Target, the core-binding domain of tyrosine recombinase EUBREC_2677 from Agathobacter rectalis: NNLQTHISSYLEYCLAQKRLDEKTIKAYRIDLIQFYNEISISDPCKIASYDLEKYIEKMHLKYKPKSVRRKIASIKAFFHYLE

Starting antibody Fv: VH: EVKLVESEGGLVQPGSSMKFSCTASGFIYRFDEMAWVRQVPGKGLEWVANIDQVYGLADYLDSLKSRFIISRDNAKNILYLQMSSLKSEDTATYYCARLNMFQNFLYWGQGTTLTVSS VL: DIVMTQSQKFMSTSVGDRVSVTCKASQNILKELAWYQQKPGQSPKALIYSASNRDSGVPDRFTGSGSGTDFTLTINNVQSEDLAYFCQQWDEDSITFGGGTKLEIK

Predicted structure:
């Protein structure tokens, strides 16, 4: 359950750094848990750009463009942390 | 073992205020949220409010946010619901619940009944 | 707000049967749906999260399926108790529940 563990570690990292405001961290948590729930790939090293493109298209089925842009930002920040 | 215990319910008059508490024990994941959900007899479940454990940021059912306040005492692990300007339609069983990271209510208290008699 | 509709309020069945409880969302909610069981006089109990994943300790006779707007909870080997089942969605604005479906055991 590598992806879930990494998300938890990232959120703890964000709290410890205290560089992001509270609403941003809460938004990231919601976005990343949703991502984990929908992506169905447990190893983050196996998530390809095609998988992310499909995920984003799914998000447009439910969410407005502004919300989708925020969700993309959350995912980008998380993968930068993993690098 | 996670356990949620609500304070005793009551019978109050319309226009009154009331405060419920919920004591949580056992392991509580810090990124889960605590919540109140109510159930009117013969009707379904209605989400009232939830509050995150890290920052205390709260979300409310729109129709209730002017009258209801959710809060926490992190040191005592107690969740509160302050209700003001009570109306007969607020008559319900109120459940304390834990909203997990998958946004479902995984643990529930046994419920406490509020009766607002007109 | 997203309205969750459980079109059958009551369903007649017998012990041992297979029954399907349906839930329809007023708009696409992906797989962001949960199912709950409630026995008379008791609080709800979580069964399914994310449309198809059983919560810990839930027997495999409960199966969730669907995505988008149409969701189904399939119950194999129905038990003898009167039980109600509720669906629940969440989004950025609110959490809403279906009106519930009660099984009536013949």
């Amino acid at each position: 359950n590598n992806l879930q563990t990494h998300i938890s570690s990232y959120l703890e990292y964000c709290l410890a750094q205290k560089r992001l405001d509270e609403k941003t961290i809460k938004a990231y948590r919601i976005d990343l848990i949703q991502f984990y729930n929908e992506i169905s790939i447990s190893d983050p090293c196996k998530i390809a750009s095609y998988d992310l493109e499909k995920y984003i298209e799914k998000m447009h089925l439910k969410y407005k463009p502004k919300s989708v842009r925020r969700k993309i930002a959350s995912i980008k920040a998380f993968f930068h942390y993993l690098e | 073992e996670v356990k949620l215990v609500e304070s005793e319910g009551g019978l109050v008059q319309p226009g009154s205020s009331m405060k419920f508490s919920c004591t949580a024990s056992g392991f509580i994941y810090r990124f889960d949220e605590m919540a109140w959900v109510r159930q009117v007899p013969g009707k379904g479940l209605e989400w009232v409010a939830n509050i995150d454990q890290v920052y205390g940021l709260a979300d409310y059912l729109d129709s209730l946010k002017s009258r209801f306040i959710i809060s926490r005492d992190n040191a005592k692990n107690i969740l509160y619901l302050q209700m003001s300007s009570l109306k007969s339609e607020d008559t319900a069983t109120y459940y304390c619940a834990r909203l997990n990271m998958f946004q479902n209510f995984l643990y529930w208290g046994q419920g406490t009944t509020l009766t607002v008699s007109s | 707000d997203i309205v969750m509709t459980q079109s059958q309020k009551f369903m007649s069945t017998s012990v041992g049967d297979r029954v399907s409880v349906t839930c329809k969302a007023s708009q696409n909610i992906l797989k962001e749906l949960a199912w709950y069981q409630q026995k008379p006089g008791q609080s709800p109990k979580a069964l399914i999260y994310s449309a198809s994943n059983r919560d810990s300790g839930v027997p495999d006779r409960f199966t969730g399926s669907g995505s988008g707007t149409d969701f189904t909870l399939t119950i194999n080997n129905v038990q003898s108790e009167d039980l109600a089942y509720f669906c629940q969605q969440w989004d950025e604005d609110s959490i809403t529940f279906g009106g519930g479906t009660k099984l009536e055991i013949k």

The site is mostly helical. It combines hydrophobic residues such as Leu11, Leu15 and Ile33 with acidic ones such as Glu12 and basic ones such as Lys26, Arg29 and Arg70. Antibody residues are labelled heavy or light, and all others belong to the target. Numbering runs sequentially along each chain.

All structures and binding outcomes here are computed estimates, and none has been measured. Each mutant is built on and compared with the reference, the best design so far, beginning with the starting antibody.

## Mutant 1: heavy E33D and M101I

Heavy Glu33 forms salt bridges with target Lys26 and Arg29, while heavy Met101 rests against Gln4 and Ile33.

The predicted effect is negative, and the complex cannot be modelled reliably. The shorter aspartate may fall short of its partners, or the branched isoleucine may fit less well than flexible methionine. The reference stays.

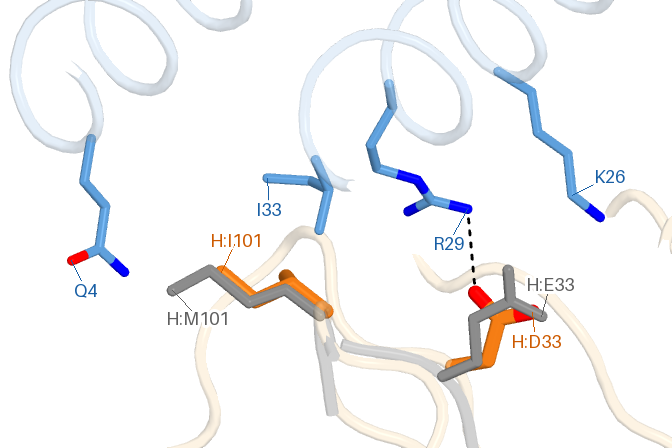
Heavy E33D and M101I with target Gln4, Lys26, Arg29 and Ile33; old side chains are gray, new ones orange and target residues blue. These views use one predicted model apiece and draw its polar contacts as dashes; the discussion ignores those that don't recur across predictions.

## Mutant 2: heavy R30Y and Q103G

Heavy Arg30 pairs with target Glu12 and lies against Leu15. Heavy Gln103 only grazes Arg29.

This mutant is expected to be a weaker binder and is dropped. Its placement is uncertain. Tyrosine cannot replace the salt bridge, though glycine could also contribute by loosening CDR-H3.

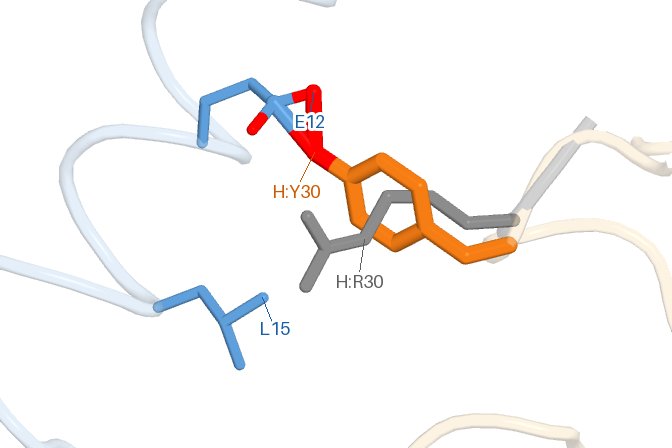
Heavy R30Y beside target Glu12 and Leu15.

## Mutant 3: heavy D59F and light E92L

Heavy Asp59 forms a salt bridge with target Lys26. Light Glu92 pairs with Arg70 and Lys71, hydrogen-bonds to Ser67 and touches Tyr63.

Predicted binding is weaker, so the reference holds. No dependable binding geometry emerges. Both mutations put a hydrophobic group where an acid meets positive charge, and either could be responsible.

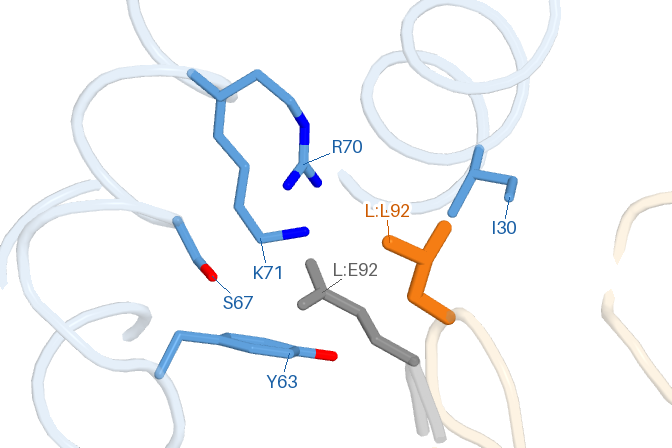
Light E92L, overlaid on the earlier design's pose, with target Ile30, Tyr63, Ser67, Arg70 and Lys71.

## Mutant 4: heavy R30N

Heavy Arg30, which contacts target Glu12 and Leu15, now changes alone.

The mutation is predicted to be damaging and is not kept. The new contacts are unresolved, but asparagine is short and neutral, so polarity alone apparently cannot substitute for arginine's reach and charge.

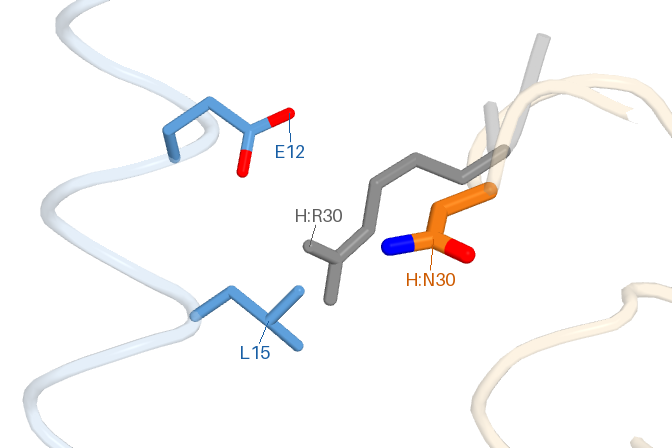
Heavy R30N next to target Glu12 and Leu15.

## Mutant 5: heavy R30M and F31S

Heavy Arg30 again contacts target Glu12 and Leu15. Its neighbor, heavy Phe31, nestles among Leu11, Glu12, Leu15 and Arg29, and makes a backbone hydrogen bond with Arg29.

The result is a predicted loss, and the pair is discarded. The model offers no trustworthy arrangement. Methionine keeps much of arginine's length without its charge, while serine probably leaves the ring's space unfilled.

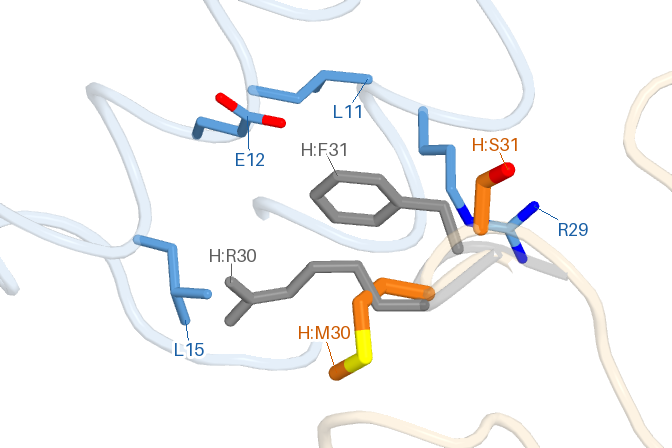
Heavy R30M and F31S with target Leu11, Glu12, Leu15 and Arg29.

## Mutant 6: heavy R30F

An aromatic ring replaces heavy Arg30, the partner of target Glu12 and Leu15.

Predicted binding is weaker, leaving the reference unchanged. The docking is uncertain. Phenylalanine could in principle cover Leu15, but it offers Glu12 nothing. Together with the asparagine result, this suggests that the positive charge matters.

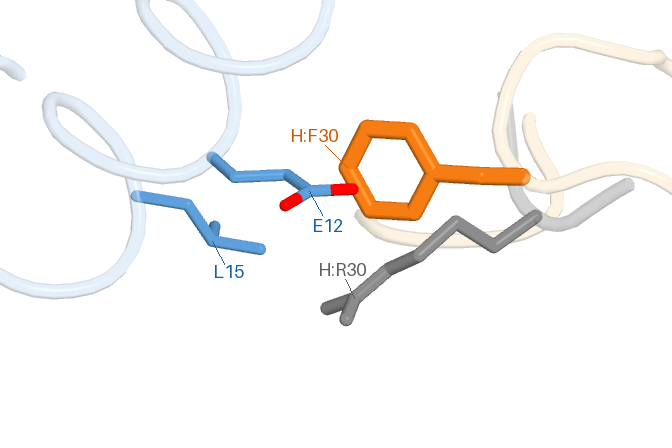
Heavy R30F alongside target Glu12 and Leu15.

## Mutant 7: heavy D59F

Heavy Asp59, salt-bridged to target Lys26, is mutated on its own.

The predicted effect is negative, and the mutant is set aside without a reliable model of its contacts. Lost charge pairing or added bulk could explain it. This mutation alone could therefore account for the outcome of mutant 3.

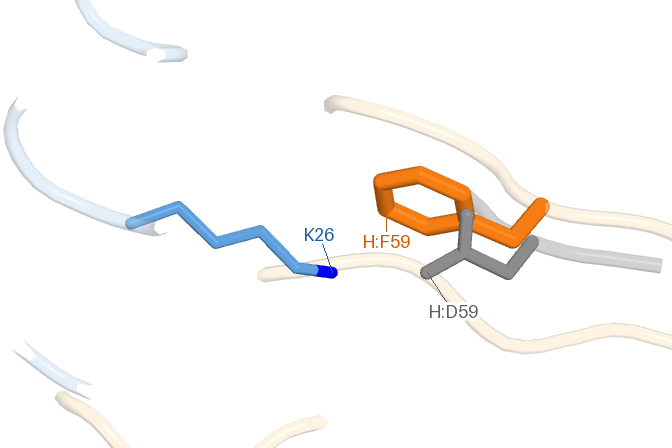
Heavy D59F near target Lys26.

## Mutant 8: heavy F31Y and L57I

Heavy Phe31 sits among target Leu11, Glu12, Leu15 and Arg29. Heavy Leu57 leans on Glu22 and Lys23.

Although chemically conservative, the pair is predicted to be damaging and is not adopted. Its orientation on the target is unclear. The added hydroxyl may crowd a snug site, or isoleucine's branching may disturb CDR-H2.

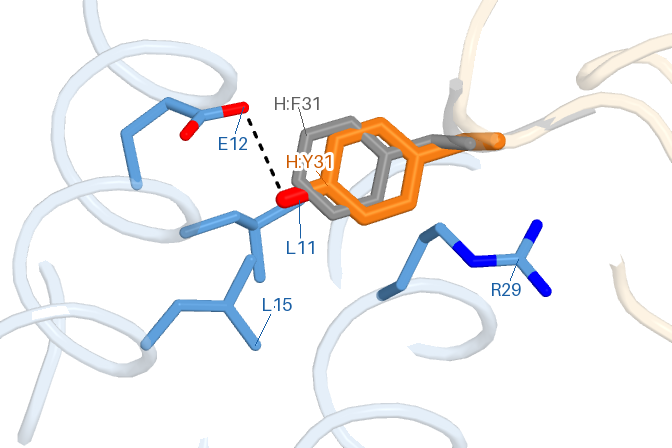
Heavy F31Y with target Leu11, Glu12, Leu15 and Arg29.

## Mutant 9: heavy V54I and Y55H

Heavy Val54 touches target Leu15, and heavy Tyr55 spans Leu15, Glu22 and Ile25.

This mutant is expected to be a stronger binder and becomes the reference. Heavy Ile54 keeps the Leu15 contact, while heavy His55 touches only Glu22. The larger aliphatic group may cover Leu15 better, and a smaller polar ring may suit the acidic Glu22. Their contributions cannot be separated.

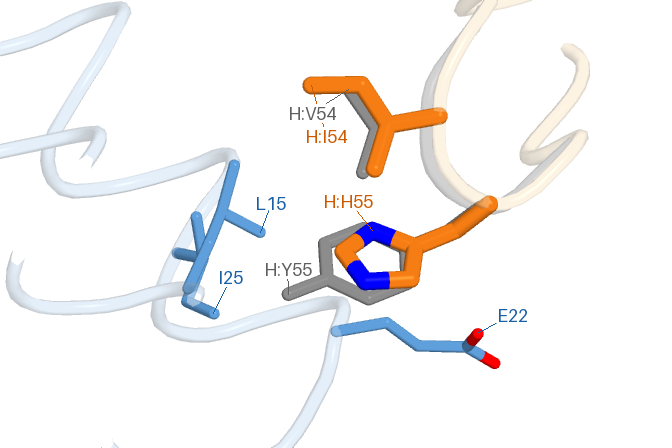
Heavy V54I and Y55H with target Leu15, Glu22 and Ile25.

## Mutant 10: heavy F105L

Heavy Phe105, in CDR-H3, makes no consistent contact with the target.

The mutation brings a predicted gain and is carried forward. Heavy Leu105 also stays off the interface, but heavy Met101 gains contacts with Leu11 and Arg29, and heavy Glu33 nestles against Arg29. Light Asn28 loses Leu61, and light Ser50 loses its hydrogen bond to Asn37. The smaller side chain may act indirectly, letting the loop settle differently.

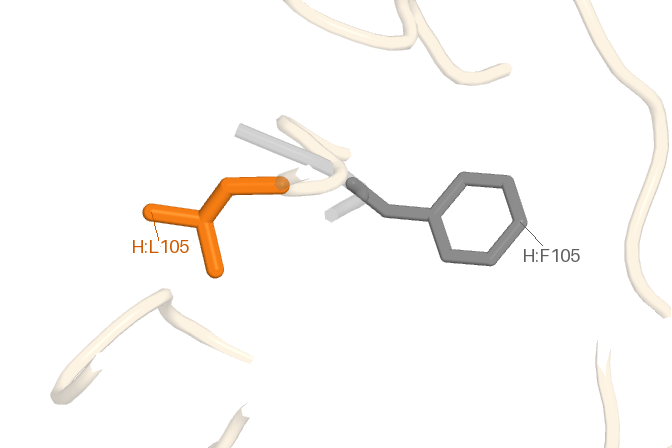
Heavy F105L, with the old binder overlaid on the new pose and no target residue close enough to draw.

## Mutant 11: heavy R30L and F31S

In the current reference, heavy Arg30 still contacts target Glu12 and Leu15, and heavy Phe31 lies among Leu11, Glu12, Leu15 and Arg29.

The predicted loss is large, and the reference stays. No convincing complex is found. As in mutant 5, removing a salt bridge and an aromatic ring together probably strips CDR-H1 of its hold.

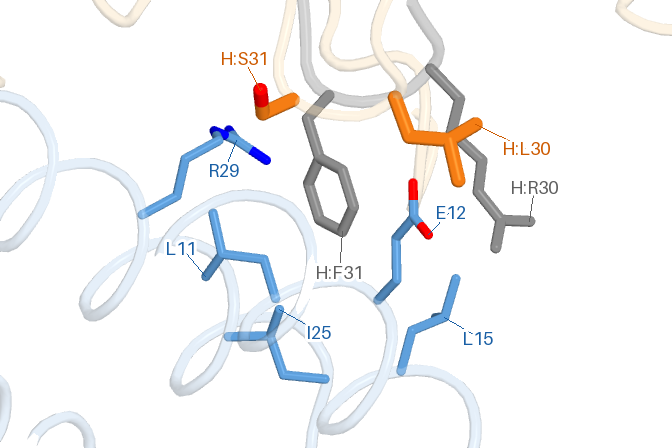
Heavy R30L and F31S with target Leu11, Glu12, Leu15, Ile25 and Arg29.

## Mutant 12: light E92L

Light Glu92 now touches target Ile30 and pairs with Arg70 and Lys71, while lying near the similarly charged Asp31.

Predicted binding is weaker, so glutamate is retained. Light Leu92 keeps the Ile30 contact and removes the charge repulsion, but forfeits both salt bridges. Their attraction seems to outweigh the cost of approaching Asp31.

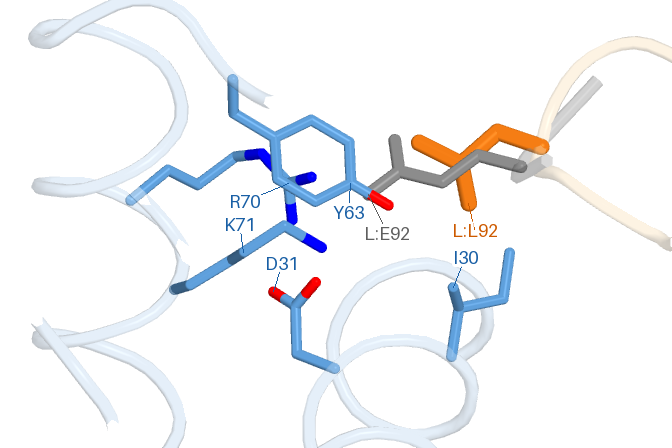
Light E92L with target Ile30, Asp31, Tyr63, Arg70 and Lys71.

## Mutant 13: heavy N100V and Q103K

Neither heavy Asn100 nor heavy Gln103 touches the target consistently in this reference.

The pair is predicted to be advantageous, giving a new reference. The replacements also lack lasting contacts. Elsewhere, light Lys31 gains a hydrogen bond to the Asn37 backbone, and light Asp91 pairs with Lys62. Heavy Phe102 loses its backbone hydrogen bond with Asn37, and light Leu30 loses Leu61. A reshaped CDR-H3 is plausible, but the contacts do not show which mutation helps.

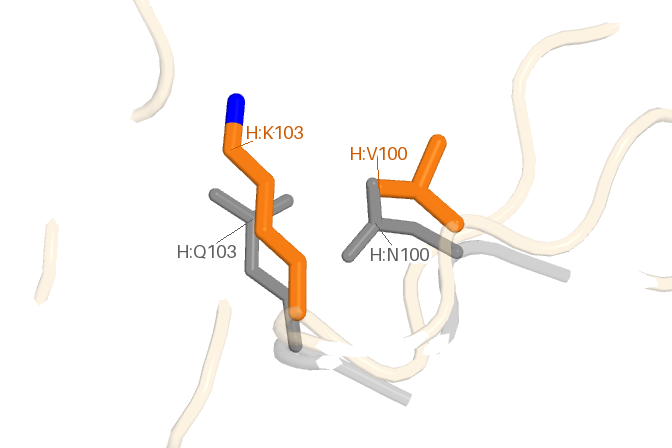
Heavy N100V and Q103K, with no target residue near enough to draw.

## Mutant 14: heavy L57R and light D91Q

Heavy Leu57 rests against target Glu22 and Lys26. Light Asp91 forms the salt bridge with Lys62.

This mutant is expected to be a much weaker binder and is rejected. It cannot be placed with confidence. Arginine could pair with Glu22, but may be repelled by Lys23 and Lys26, while glutamine gives up the charge pairing with Lys62.

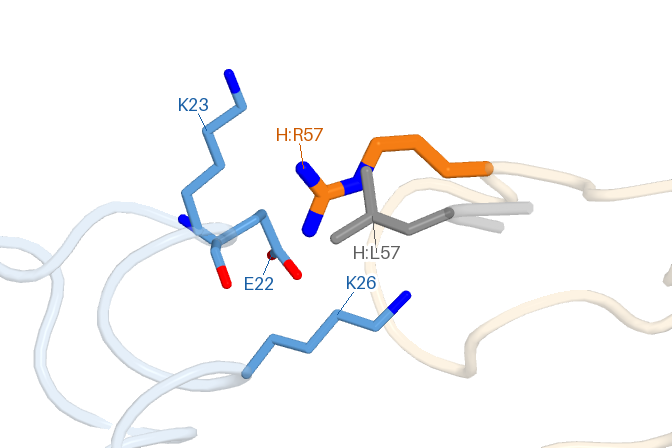
Heavy L57R beside target Glu22, Lys23 and Lys26.

## Mutant 15: heavy Y29F and light E32F

Heavy Tyr29 only brushes target Ser8 and Glu12. Light Glu32 touches and hydrogen-bonds to Gln34, pairs with Lys62 and sits near the like-charged Glu38.

The predicted effect is strongly negative, so the reference stands. The new contacts are indeterminate. Light E32F is the likelier cause, since it puts a nonpolar ring among polar partners, but neither mutation is tested alone.

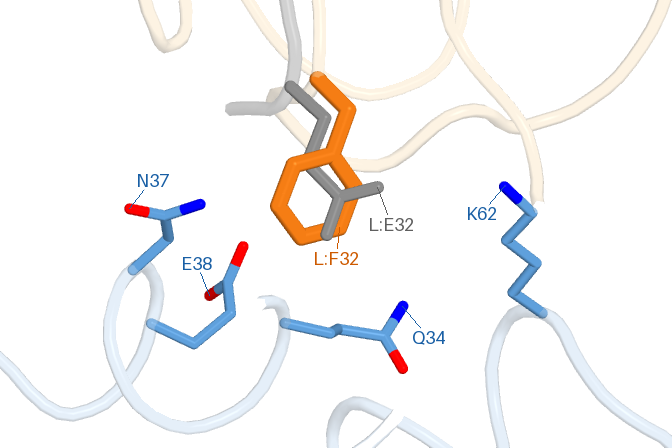
Light E32F with target Gln34, Asn37, Glu38 and Lys62.

## Mutant 16: heavy Y29S

Heavy Tyr29, with its marginal contacts to target Ser8 and Glu12, gives way to a small polar residue.

Predicted binding is stronger, and this mutant becomes the reference. Heavy Ser29 makes no persistent contact, but heavy Phe31 now reaches Ser8. Heavy Met101 trades its Leu11 and Arg29 contacts for a backbone hydrogen bond with Asn37. Light Asn28 regains Leu61, and light Lys31 loses its hydrogen bond to Asn37. Removing a bulky, little-used ring may let CDR-H1 seat better.

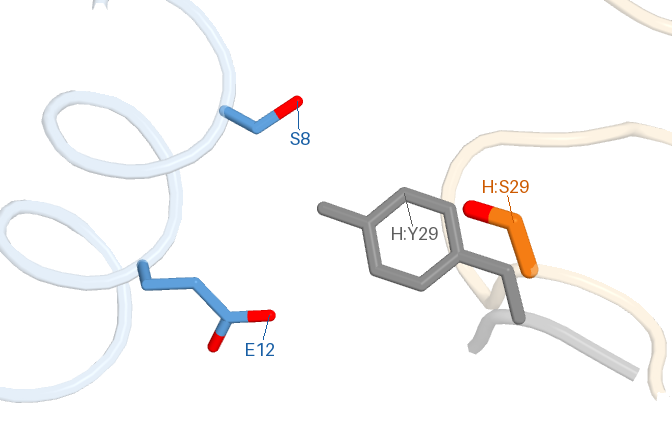
Heavy Y29S near target Ser8 and Glu12.

## Mutant 17: light L30E

Light Leu30 lies against target Glu38, Lys58, Leu61 and Lys62.

The mutation is predicted to be severely damaging and is not kept. No reliable structure results. Although two lysines are close, leucine probably uses their hydrocarbon stems, together with Leu61, as a nonpolar surface. Glutamate would lose that packing and face repulsion from Glu38.

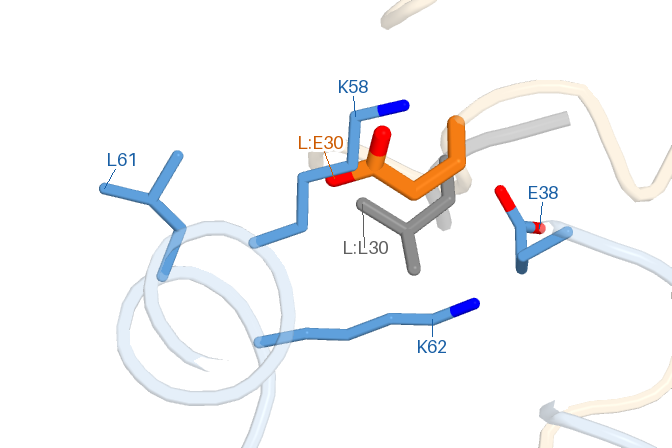
Light L30E among target Glu38, Lys58, Leu61 and Lys62.

## What the predictions favor

The best design is mutant 16, which carries heavy Y29S, V54I, Y55H, N100V, Q103K and F105L with an unchanged light chain. Its interface is modelled with confidence, and its predicted binding is far stronger than that of the starting antibody.

Final sequence: VH: EVKLVESEGGLVQPGSSMKFSCTASGFISRFDEMAWVRQVPGKGLEWVANIDQIHGLADYLDSLKSRFIISRDNAKNILYLQMSSLKSEDTATYYCARLVMFKNLLYWGQGTTLTVSS VL: DIVMTQSQKFMSTSVGDRVSVTCKASQNILKELAWYQQKPGQSPKALIYSASNRDSGVPDRFTGSGSGTDFTLTINNVQSEDLAYFCQQWDEDSITFGGGTKLEIK

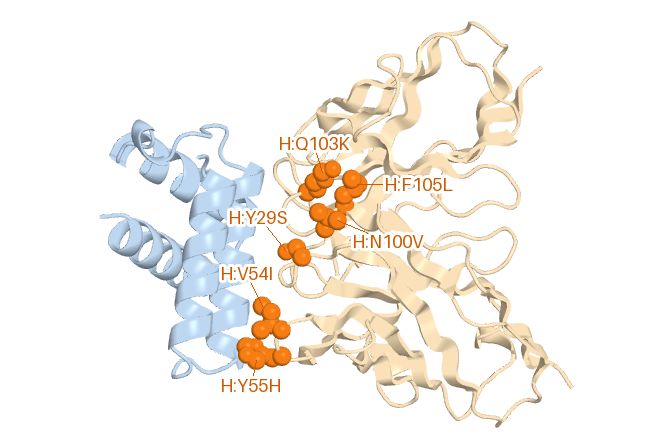
The final complex, with the target pale blue, the binder pale orange and side chains that differ from the start as orange spheres.

The predictions favor complementary charges across this site. Single mutations support a long positive side chain at heavy 30 for target Glu12, an acid at heavy 59 for Lys26, and an acid at light 92 for Arg70 and Lys71. Heavy Glu33 also pairs with Arg29, though it is never changed alone.

Nonpolar surfaces call for hydrophobic partners, most clearly light Leu30 against Leu61 and the neighboring lysines. In the final model, heavy Phe31 covers Leu11, heavy Ile54 covers Leu15, heavy Met101 and Phe102 meet Ile33, and light Trp90 meets Ile30. Heavy His55 and Leu57 flank Glu22. The evidence for these comes from contacts or paired mutations and is less direct.

The predicted gains come from retuning heavy 54 and 55 together and from positions with little direct contact: smaller residues at heavy 29 and 105, and valine with lysine at heavy 100 and 103. The predictions argue against neutralizing the salt bridges at heavy 30, heavy 59 and light 92, and against putting an acid at light 30 merely because lysines are nearby.